# Mutating a minibinder against a bacterial isomerase

The target was bacterial 2-hydroxychromene-2-carboxylate isomerase.

Target sequence: MATLELFYDFVSPYSYFASTRVEALAARTGATLRFRPFLLGGVLKATDNKAPADTPAKYAHLKVDTARWAKRLGVPFRFPTVHPFSTVLAMRCALAAEVRGQLVPFTHAAFRAAWAEDRDLTKPEVLAGIASSVGLDGPALVAAAPDFKAALVANTEEAVRRGSFGAPSLFVGDELFVGNDRLDFVEEALRGA

Starting binder: MRELTKVERAAYRYFMIMLRLDPDEEAIEEFMEEEGLTEEEKKEFREIVEKYGKNFNEWMASV

Here is the predicted structure of the unmutated complex.
């Protein structure tokens, strides 16, 4: 009985795409799925790795590439007016939502807000609205977010220790896959191939 | 796409790494020191960051 872990950050469009795919993937393979908030900025800082994937030319192409993926996947998508953006508060809110039993609904709503609706996830009032939309006390959730600083750091450090260098990072047990474009390999690993 | 200057490369790295971490002023100053920027270059860095803070993806497309 395999566990699939998705480490994700709301600033990552490829994390958004993976988040639309992993529940069906887990269901058809019988895997236990875990959503794991982390900070991409923390991963990038910790690895000090400016591999070709992070070059200015690749970033400049990001808008084109993400539009292609969104069209292929048939998911709502609008590249944000401001990118990149800080997700420290938003990811702490995700952990606060987890304690309240609403991690997955909050995660989907926050991804849609950022990547389909061009809403500014740096704003506490936007995050409160997202939390309210999934049945939480929005202002209370946002007020609790600072309590999750250490947990978010711990998740980020765990991902780095396990070899993560980007987002999304997917783990099948101890086996790492980095990128929305690796989910076919993730499925193979889950089936025991 | 043209080659970025030293200062532009530091600004690029700032957007790609540090901005996501919601840095305070002390962290930004430390970052500029770690990137080896002179005082004149720090001024240019801050101008780039201010100019492109809300349109970084447009800057990258234009370079």

All structures and binding outcomes here were computed predictions, and none was measured experimentally.

## 1. Leu19Val + Met60Leu

Binder Leu19, in helix 1, rested against target Pro84, and Met60, in helix 4, against target Pro56 and Tyr59. The pair was predicted to stabilize the complex and became the incumbent. Val19 only grazed the target, while Leu60 kept methionine's partners. The less flexible leucine may have suited those rings, but neither mutation was tested alone.

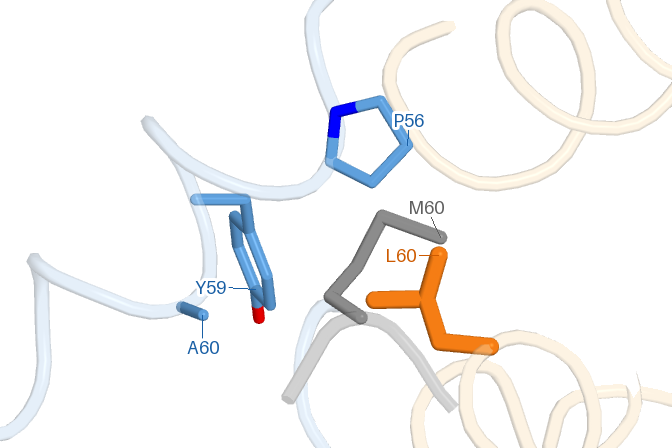
Met60Leu near target Pro56 and Tyr59, with the old side chain gray, the new one orange and target residues blue. These views use one predicted model apiece and draw its polar contacts as dashes; some don't hold up in repeat predictions, and the text doesn't count them.

## 2. Tyr12Phe + Arg20Gln

In helix 1, Tyr12 touched target Pro56 and hydrogen-bonded to the Thr55 backbone. Arg20 met target Gly41, Leu44 and Pro84, and its backbone bonded to Ser86. Predicted affinity was essentially unchanged, so the incumbent stayed. Phe12 lost the hydrogen bond but touched more of the target, while Gln20 added bonds to the backbone of target Gly41 and Thr87. Gains and losses may have cancelled.

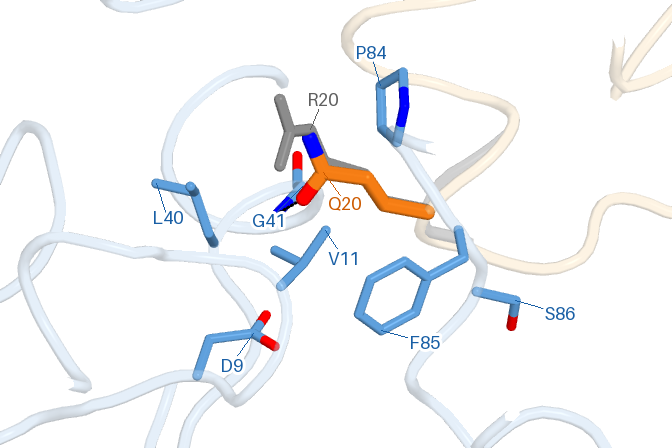
Arg20Gln beside target Val11, Gly41 and Ser86.

## 3. Tyr12Val + Val19Ser

Tyr12 lay against target Thr55 and Pro56, and Val19 skimmed the target's Pro84–Ser86 loop. The modelled interaction got weaker. Val12 reached only Pro56, and Ser19 remained peripheral. Lost packing or a polar serine in place of a hydrophobic residue could have been responsible.

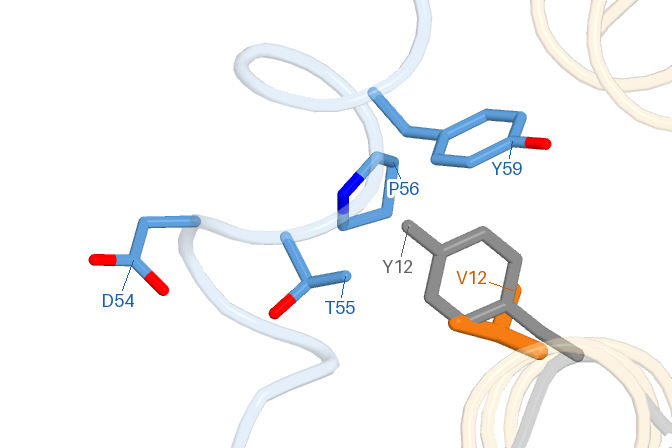
Tyr12Val near target Thr55 and Pro56.

## 4. Arg20Gln + Asn57Gln

Arg20 sat among target Gly41, Leu44 and Pro84, while Asn57, in helix 4, just brushed target Tyr59, Lys63, Thr81 and His83. This variant was expected to enhance affinity, and both mutations were kept. Gln20 again bonded to the Gly41 and Thr87 backbone. Gln57 hydrogen-bonded to Lys63 and the backbone of target Pro80 and Thr81, probably because an extra methylene brought its amide within reach. The neutral result of variant 2 hinted that Gln57 mattered more, without establishing it.

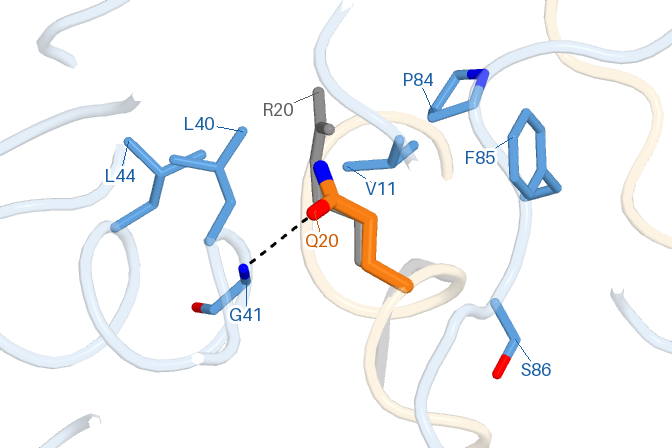
Arg20Gln amid target Val11, Gly41, Pro84 and Ser86.

## 5. Gln20Val + Gln57Val

The Gln20 amide bonded to target Gly41, and that of Gln57 to target Lys63, Pro80 and Thr81. Predicted affinity was far lower. Both valines still packed against the target, and Val20 kept its backbone bond to Ser86, but the side-chain hydrogen bonds vanished. Hydrophobic contact apparently could not replace them.

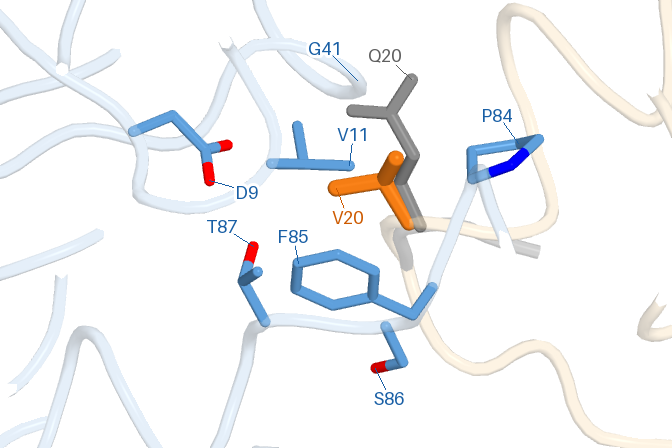
Gln20Val next to target Val11, Gly41 and Ser86.

## 6. Asp22Val + Leu60Tyr

Asp22, in the loop after helix 1, lightly touched target Ser86 and Val88, while Leu60 covered target Pro56 and Tyr59. The combination was predicted to destabilize the complex severely. The binder could not be placed reliably, leaving no contacts to interpret. Tyrosine may have been too bulky, or valine may have disturbed the loop.

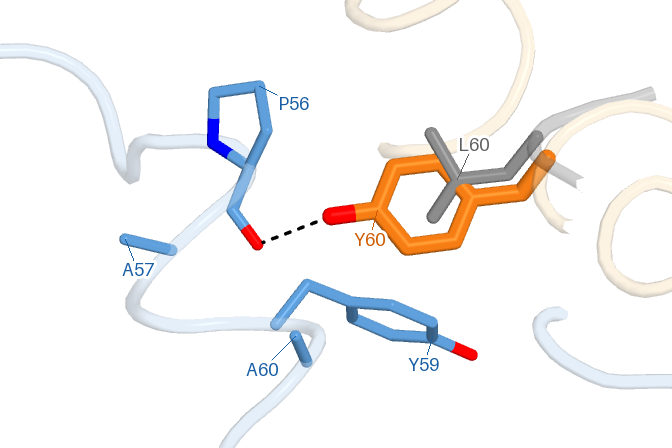
Leu60Tyr by target Pro56, Tyr59 and Ala60.

## 7. Asp22Glu + Glu34Lys

Asp22 was at the fringe of target Ser86 and Val88, and Glu34, in helix 2, had no persistent partner. These mutations were expected to hurt badly. Yet Glu22 hydrogen-bonded to Ser86, and Lys34 formed a salt bridge with target Asp48. Binder Gln20 lost its backbone bond to target Thr87, but the contacts did not explain so large a drop.

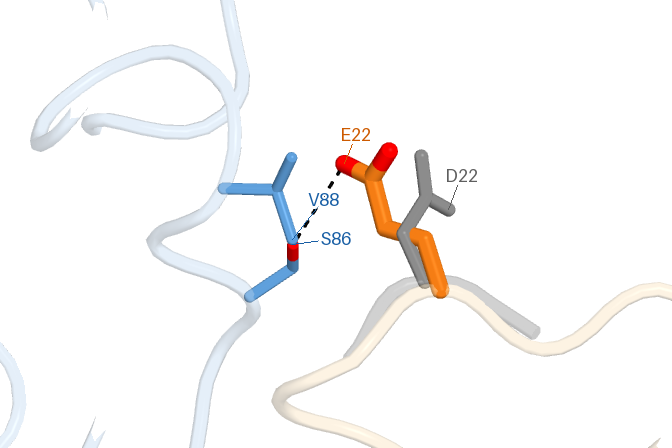
Asp22Glu alongside target Ser86 and Val88.

## 8. Ile17Phe + Leu60Thr

Ile17, in helix 1, nestled against target Gly41, Leu44 and Lys45, and Leu60 against target Pro56 and Tyr59. The modelled interaction got much weaker. Phe17 retained only Leu44, and Thr60 hardly reached Pro56. The ring may have fitted the target helix poorly, and threonine was probably too short and polar.

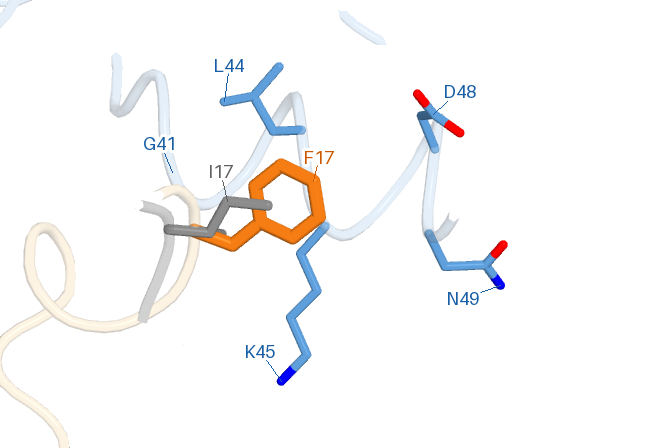
Ile17Phe facing target Gly41, Leu44 and Lys45.

## 9. Tyr12Ala

Tyr12 ran along target Ala53 through Pro56, hydrogen-bonding to the Thr55 backbone. Predicted affinity stayed about level, and the incumbent was retained. Ala12 made no lasting contact, so the tyrosine apparently contributed little on balance. That cast some suspicion on Ser19 in variant 3.

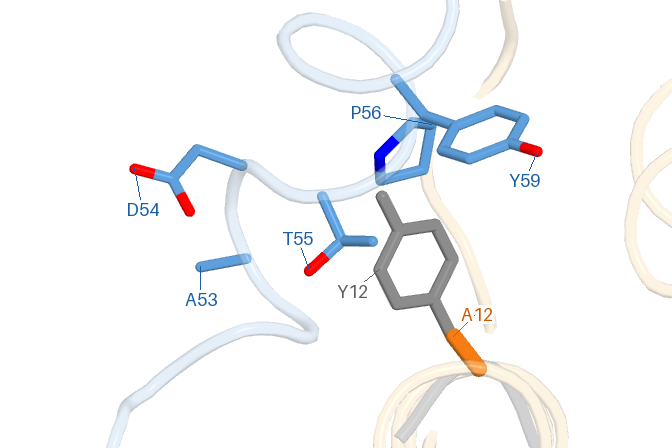
Tyr12Ala opposite target Ala53, Thr55 and Pro56.

## 10. Arg13Thr + Phe15Tyr

In helix 1, Arg13 had no consistent target partner, and Phe15 only grazed target Pro84. Predicted affinity was higher, making this the incumbent. Thr13 and Tyr15 engaged the target no more than their predecessors, so contacts did not explain the gain.

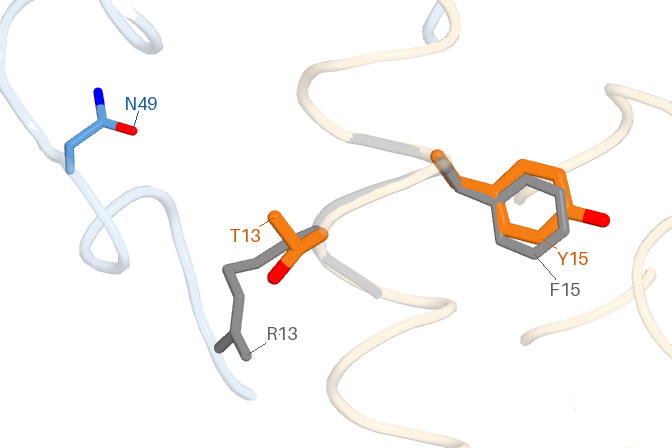
Arg13Thr + Phe15Tyr, with target Asn49 drawn.

## 11. Asp22Arg + Leu60Ile

Asp22 skirted target Ser86 and Val88, and Leu60 leaned on target Pro56. The variant was expected to reduce affinity sharply, and no trustworthy binding arrangement emerged. Charge reversal in the loop or a beta-branched residue in helix 4 might have been the cause. As in variant 6, the two positions could not be separated.

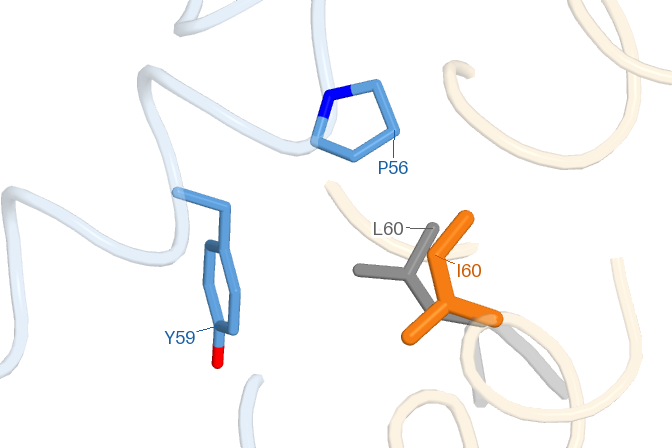
Leu60Ile near target Pro56 and Tyr59, with the variant laid onto the earlier design's pose.

## 12. Tyr15Arg

Tyr15 made only glancing contact with target Pro84. This single mutation was predicted to destabilize the complex. Arg15 was equally peripheral, but binder Gln57 lost its bonds to target Pro80 and Thr81, and Tyr12 its bond to target Ala53. An aromatic ring here may have helped hold the binder's helices in position.

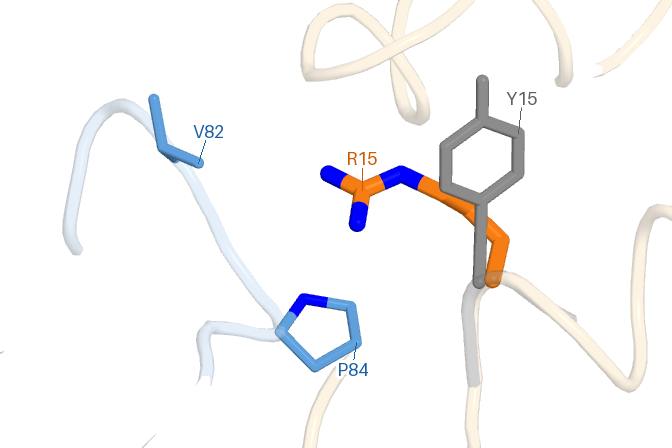
Tyr15Arg close to target Val82 and Pro84.

## 13. Val19Ala + Asn55Leu

Val19 now touched target Phe85, while Asn55, in the loop before helix 4, brushed target Thr81 and Val82. Predicted affinity was lower. Ala19 lost Phe85, Leu55 gained nothing, and binder Gln20 let go of target Gly41. As with serine earlier, a smaller residue at 19 may have given too little support.

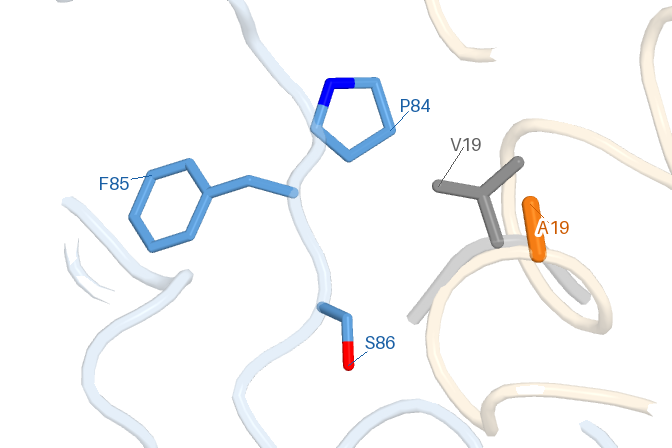
Val19Ala beside target Pro84, Phe85 and Ser86.

## 14. Tyr12Ala

In the incumbent carrying Thr13 and Tyr15, Tyr12 lay along target Ala53 through Thr55, bonding to the backbone of both. This time the modelled interaction got stronger, and Ala12 was kept. It scarcely touched the target, but binder Glu3, Leu4 and Arg9 gained contacts with target Ala53, Pro56 and Pro52, respectively. Removing the ring may have let the binder's N-terminal end settle closer, a benefit that apparently depended on the surrounding sequence.

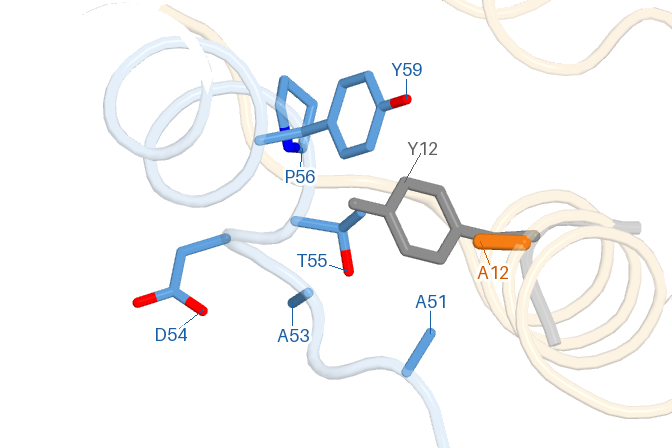
Tyr12Ala across from target Ala51, Ala53 and Thr55.

## 15. Leu4Thr + Ala12Pro

Leu4, in the N-terminal loop, touched target Ala53 and Pro56 and shared a backbone hydrogen bond with Ala53. Ala12 just reached target Ala51 and Thr55. The pair was expected to hurt greatly. Pro12 met Thr55, but Thr4 disengaged, and binder Met1 and Glu3 lost contacts too. Proline may have distorted helix 1, or threonine may have been a poor hydrophobic anchor.

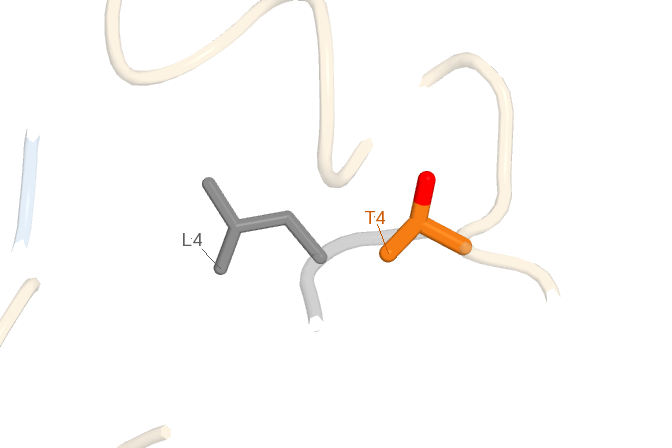
Leu4Thr with the old binder laid onto the new pose and no target residue close enough to draw.

## What the predictions favored

Variant 14 was the best overall, with far higher predicted affinity than the start. It carried Tyr12Ala + Arg13Thr + Phe15Tyr + Leu19Val + Arg20Gln + Asn57Gln + Met60Leu.

Final binder: MRELTKVERAAATYYMIMVQLDPDEEAIEEFMEEEGLTEEEKKEFREIVEKYGKNFQEWLASV

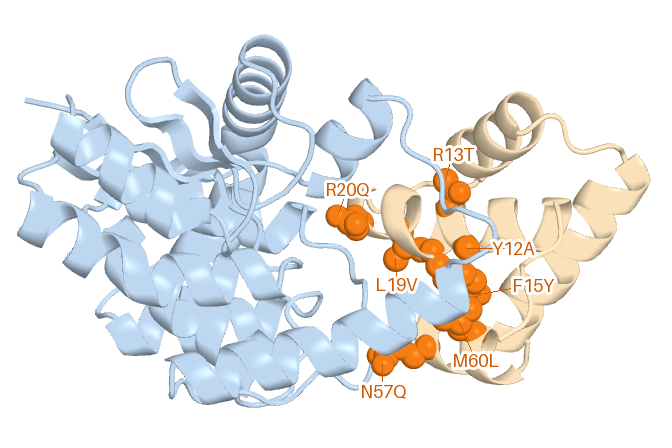
The final complex, with the target pale blue, the binder pale orange and mutated side chains as orange spheres.

The predictions favored hydrophobic cover for target Pro56 and Tyr59, supplied by binder Met1, Leu4, Phe56 and Leu60, with aliphatic Ile17 against target Gly41, Leu44 and Lys45. They also favored amides that could reach the target's backbone: Gln20 for Gly41, and Gln57 for Pro80 and Thr81 as well as the Lys63 side chain. Around these, the preferred binder residues were alanine at 12, an aromatic at 15 and valine at 19. Thr13 and Glu35 both met target Lys50 in the final model.

Arginine at binder position 15 was disfavored on its own. The other warnings came from paired mutations and were less certain: avoid replacing Leu4, Ile17, Asp22 or Leu60, shrinking Val19, exchanging the two glutamines for valines, or putting proline in helix 1.